Researcher: An arginine stands out from a helix on this target, a Barstar family protein from Actinomycetota, with leucines close by and a strand alongside. How does our nanobody meet that surface?

The target sequence is: MSRPERVPGPLRAVLLAVGAAGCTPRVVSGPASKAEFLDAVAEAFAFPPWFGRNYDALADCLADLSWLPGGRFALVWVGWERLRAADPAAFDVLQEILAAAVTADRLAVYLVDDPPG

The starting nanobody is: QVQLQESGGGLVQAGGSLRLSCTVSGRTDNVILSGWFRQAAGKGREFVAAMDSSSGSTYHTDSVKGRFTISKDSAKNTMYLQMNSLKPEDTAVYYCAHLYQGSPSGYYRPNFNWGQGTQVTVSS

Modeller: Every structure and outcome here is a computational prediction, with no assay behind it. Numbering runs sequentially along each chain, without an antibody scheme. The nanobody's CDR1, CDR2 and framework cover the target helix carrying that arginine, R12, along with L16, G19 and A20. CDR3 follows the target strand from P25 to V27 and reaches E43 and A44 on another helix.

Researcher: What does D52Y/P110I do?

Modeller: D52 in CDR2 forms a salt bridge with target R12, while P110 in CDR3 rests against target P25 and V27, its backbone hydrogen-bonded to R26. The variant ranks far lower than the parent sequence, with no reliable binding pose. Losing the charge pair or the proline's rigidity could be responsible.

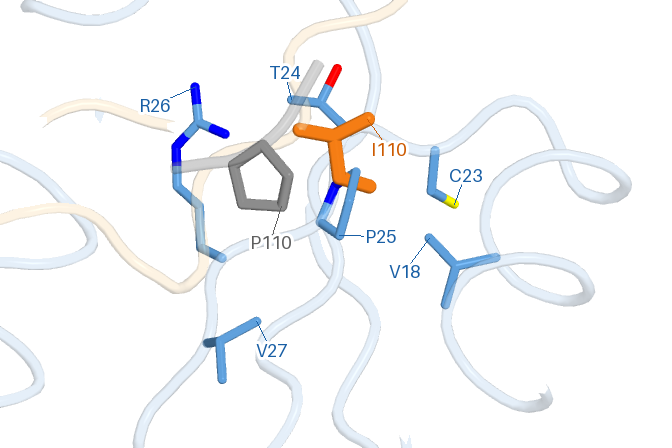
P110I is overlaid on the parent pose near target P25, R26 and V27, with the old side chain gray, the new one orange and target residues blue. The close-ups each come from a single predicted structure, whose polar contacts are dashed; the text follows the consensus of the predictions, so the two can differ.

Researcher: And Y108L/R109T, in CDR3?

Modeller: Y108 makes a backbone hydrogen bond with target V27. R109 lies against target R26 and A44, and holds E43 by a salt bridge and a hydrogen bond to its backbone. This pair also ranks much lower, and its placement is uncertain. Threonine is short and neutral, so losing the link to E43 is a plausible cause.

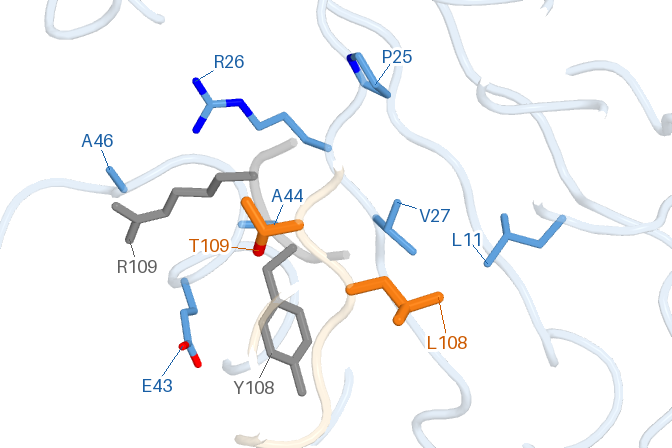
Y108L and R109T appear with target R26, V27, E43 and A44.

Researcher: How does Y108R/F112L fare?

Modeller: Besides Y108 and its backbone bond, this replaces CDR3's F112, which covers target G19 and P25. The ranking falls steeply, and no convincing complex emerges. Glycine leaves room for a broad ring, which leucine may fill poorly, though the added charge could also matter.

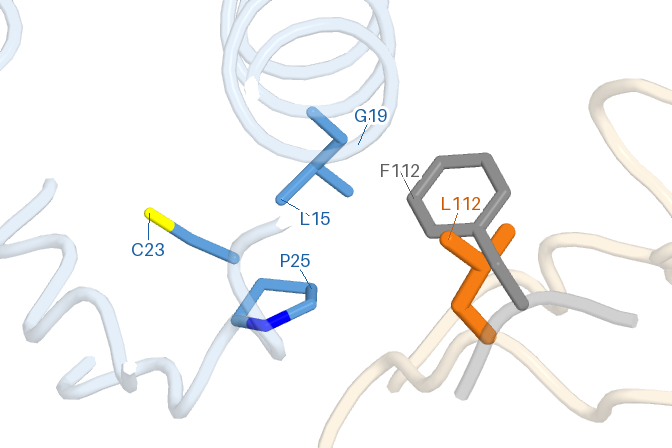
F112L is shown beside target G19 and P25.

Researcher: What about D52T/R109I?

Modeller: The old residues pair with target R12 and E43, respectively. The design ranks far below the parent sequence and lacks a dependable pose. Neither replacement is charged, so the loss of those salt bridges probably contributes.

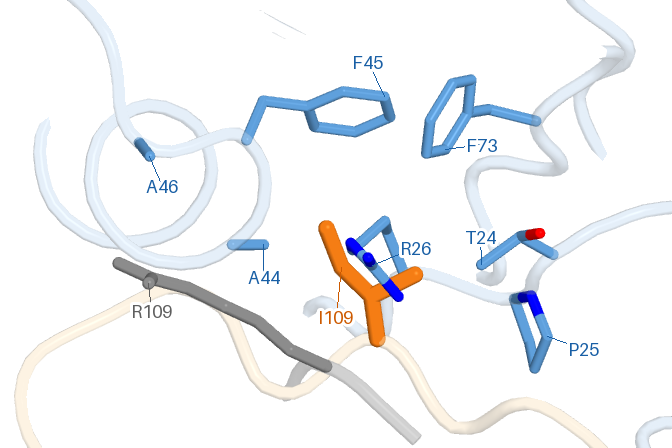
R109I is overlaid on the parent pose near target R26, A44 and A46.

Researcher: Where does S54L/Y108F land?

Modeller: S54 in CDR2 only grazes target R12, and Y108 bonds to V27 through its backbone. It lands much lower, without a trustworthy pose. The contacts do not explain this, since phenylalanine could make the same backbone bond.

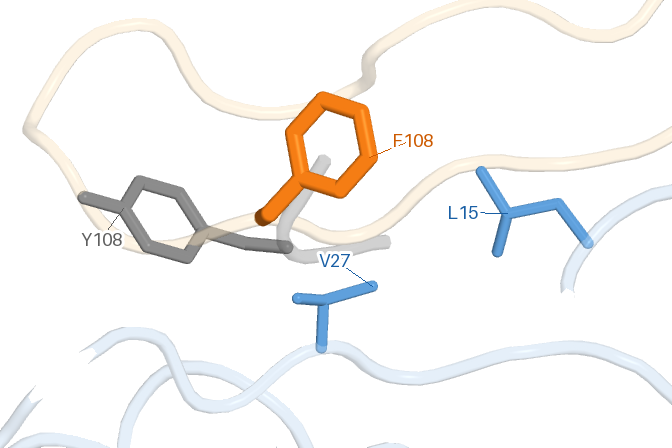
Y108F is drawn with target L15 and V27.

Researcher: What happens with L33I/D52R?

Modeller: L33 in CDR1 nestles against target R12 and L16, and D52 offers R12 a negative charge. The variant ranks far lower, with its position on the target unresolved. An arginine facing R12 may be repelled, and isoleucine's earlier branch may fit the helix less well.

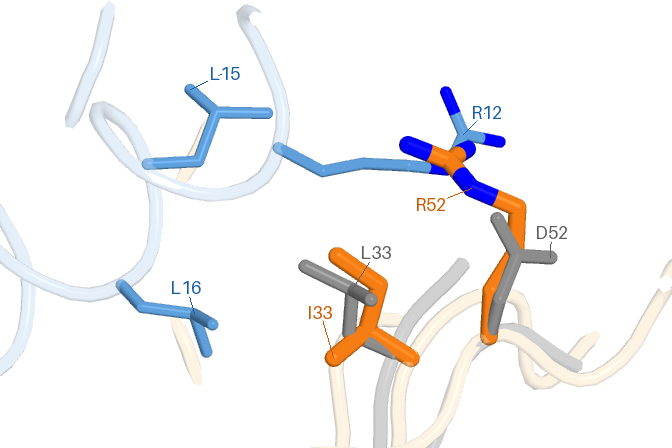
L33I and D52R are overlaid on the parent pose by target R12, L15 and L16.

Researcher: And L99W/P110E?

Modeller: Both are in CDR3, where L99 touches target L15 and P110 lies along the strand. Together they rank much lower and yield no credible pose. Tryptophan may crowd the helix, while glutamate would bring a charge to a largely nonpolar patch.

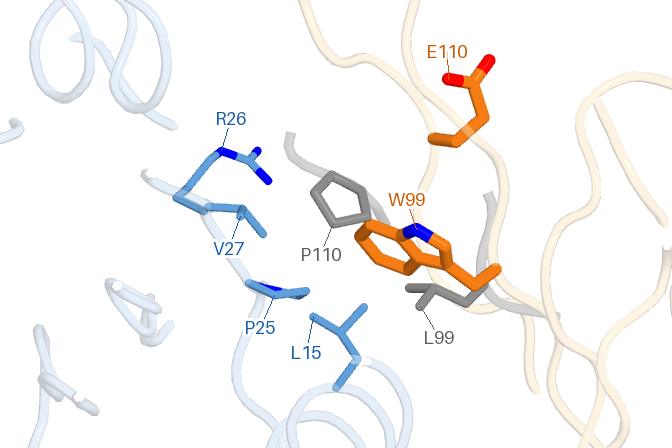
L99W and P110E are overlaid on the parent pose near target L15, P25 and V27.

Researcher: What comes of V31T/P110L?

Modeller: V31 in CDR1 has no lasting contact with the target, and P110 sits on target P25 and V27. This design ranks higher and becomes the parent sequence. T31 makes no lasting contact either. L110 packs against target L15 and P25, keeps the backbone bond to R26 and adds one to P25's backbone. Elsewhere, nanobody F37 gains contact with target G19, and Y108 with A44.

Unlike proline, leucine has a backbone NH to donate, and its side chain can span helix and strand. That probably helps, although T31's share is not isolated. Isoleucine and glutamate also have that NH, so side-chain fit or their partner mutations may account for the earlier losses.

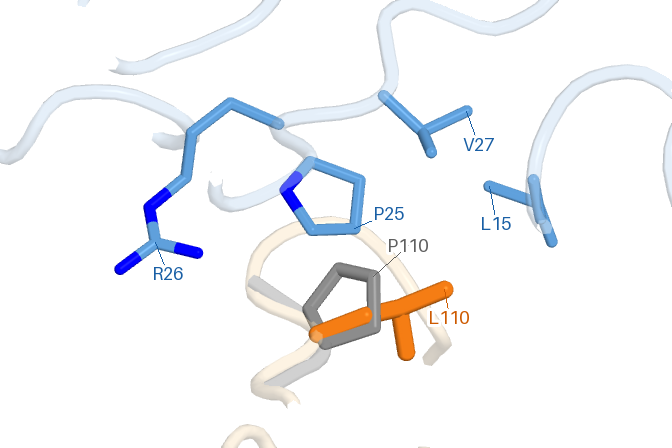
P110L is shown with target L15, P25, R26 and V27.

Researcher: From that parent sequence, what does Y59H/Y107W do?

Modeller: Y59 in CDR2 leans on target R12 and L16, and Y107 in CDR3 on target L11 and V27. The ranking drops sharply, leaving no reliable pose. Histidine may cover too little of the helix, or tryptophan may be too bulky beside the strand.

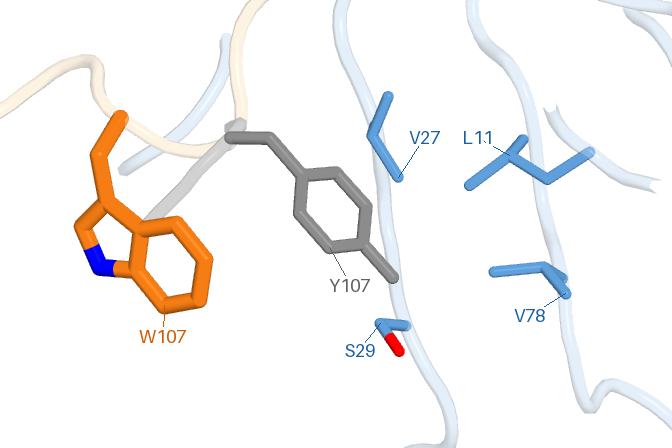
Y107W is overlaid on the parent pose near target L11 and V27.

Researcher: How about Y100E/Y108Q?

Modeller: Y100 in CDR3 has no consistent target contact. Y108 has its backbone bond with target V27 and now touches E43 and A44. The variant ranks higher, so both mutations join the parent sequence. E100 makes no consistent contact, while Q108 retains the V27 bond and the A44 contact. Nanobody Y59 loses its contact with target L16.

These contacts offer no clear reason for the gain. They do show that the backbone bond needs no ring at position 108, so the earlier losses there may owe much to the accompanying mutations.

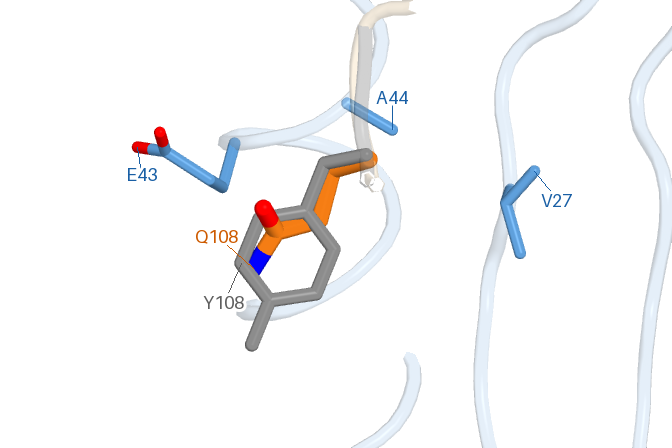
Y108Q appears with target V27, E43 and A44.

Researcher: What is the result of R109K/L110G?

Modeller: R109 binds target E43 and lies across R26, A44 and A46. L110 packs on target L15 and P25, with backbone bonds to the strand. The pair ranks far lower, and no pose is convincing. Lysine keeps the charge but lacks arginine's flat hydrogen-bonding group, and glycine removes the packing and may loosen the loop. Either could be costly.

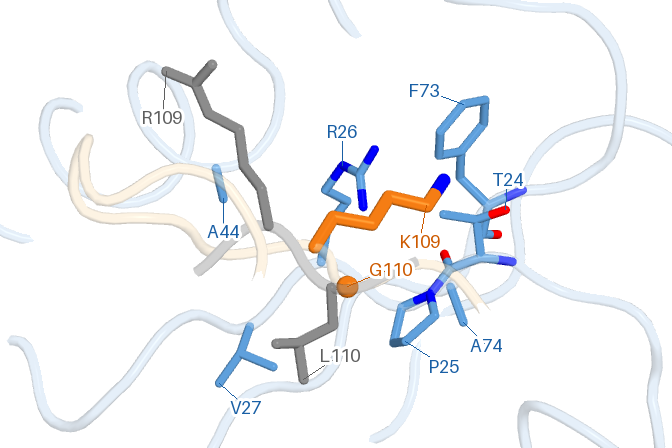
R109K and L110G are overlaid on the parent pose near target P25, R26 and A44.

Researcher: And L33Y/Y59M?

Modeller: L33 contacts target R12 and L16, while Y59 now both rests on R12 and hydrogen-bonds to it. This ranks much lower than the parent sequence. Y33 touches R12 but loses L16, and M59 touches L16 but loses R12. Methionine has no hydroxyl to offer the arginine, and its new packing apparently cannot make up for the losses.

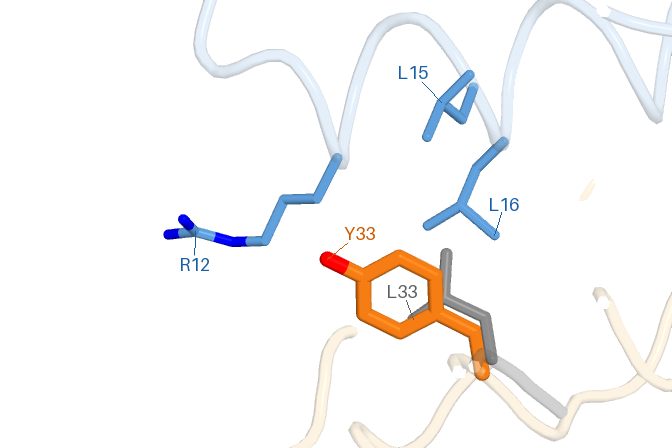
L33Y is drawn beside target R12, L15 and L16.

Researcher: How does Y59I/Y107S compare?

Modeller: Y59 holds target R12, whereas Y107 by now only brushes target V27. The variant ranks far lower, with no dependable placement. Isoleucine cannot supply the side-chain hydrogen bond to R12, a likely cost, although serine might also alter the shape of CDR3.

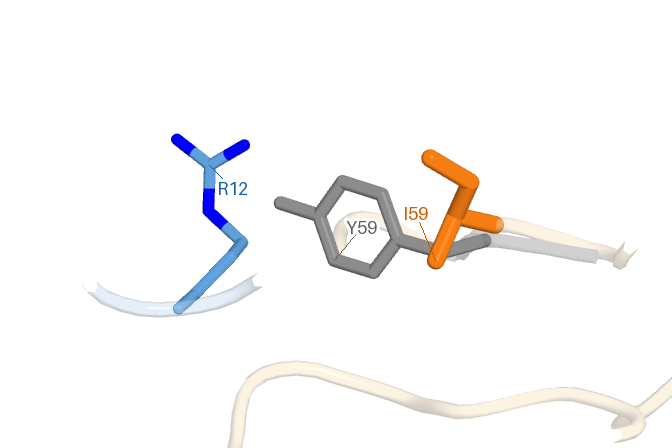
Y59I is overlaid on the parent pose next to target R12.

Researcher: What about L33V/L99W?

Modeller: L33 sits on target R12 and L16, and L99 on target L15 and P25. A far lower ranking follows, with an uncertain pose. Valine may fall short of the helix, and tryptophan, present in an earlier loss too, may overfill the space beside L15.

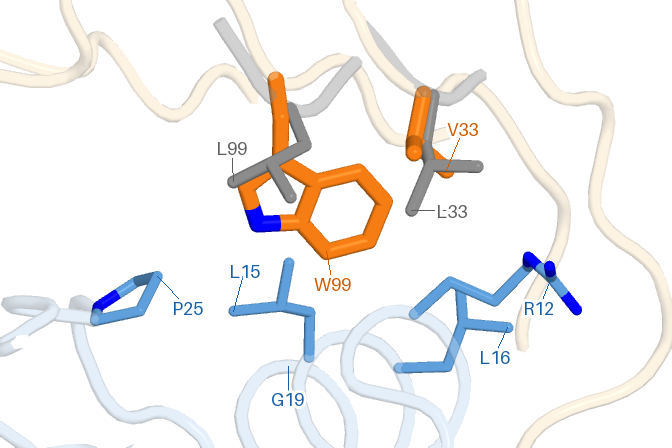
L33V and L99W are overlaid on the parent pose near target R12, L15, L16 and P25.

Researcher: And A50I/Y59R?

Modeller: A50 in CDR2 fits against target L16, and Y59 hydrogen-bonds to R12. This design ranks much lower and has no trustworthy pose. Isoleucine may crowd L16, and arginine would put a like charge beside R12.

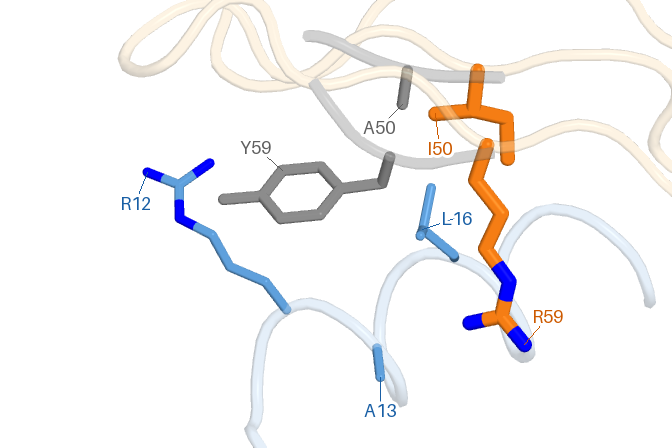
A50I and Y59R are shown with target R12, A13 and L16.

Researcher: Which design is best overall?

Modeller: The one carrying V31T/Y100E/Y108Q/P110L. It ranks far higher than the start, and its interface is predicted with confidence.

Its sequence is: QVQLQESGGGLVQAGGSLRLSCTVSGRTDNTILSGWFRQAAGKGREFVAAMDSSSGSTYHTDSVKGRFTISKDSAKNTMYLQMNSLKPEDTAVYYCAHLEQGSPSGYQRLNFNWGQGTQVTVSS

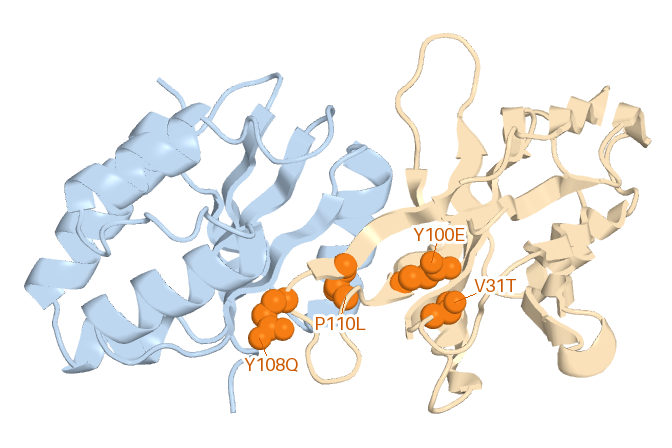
The final complex has the target in pale blue, the nanobody in pale orange and the side chains that differ from the start as orange spheres.

Researcher: So what does this target want from a binder?

Modeller: The predictions favor nonpolar cover for the first helix: nanobody L33, F37, F47 and a small A50 around target L16, L99 at L15, and the rings of F112 and W114 over G19. At target R12 they favor a tyrosine at position 59 that both packs and hydrogen-bonds. The starting salt bridge from D52 is not among the final contacts.

Along the target strand, they favor backbone bonds from nanobody Q108 and L110, with that leucine also reaching target L15 and P25. Nanobody N111 hydrogen-bonds to target R26, and R109 supplies a long, positive side chain for E43.

Because mutations come in pairs, the cautions are inferences. The predictions argue against positive charge facing target R12, extra bulk at nanobody positions 50 and 99, glutamate or glycine at 110, and replacing L33, Y59, R109 or F112, even with a similar residue.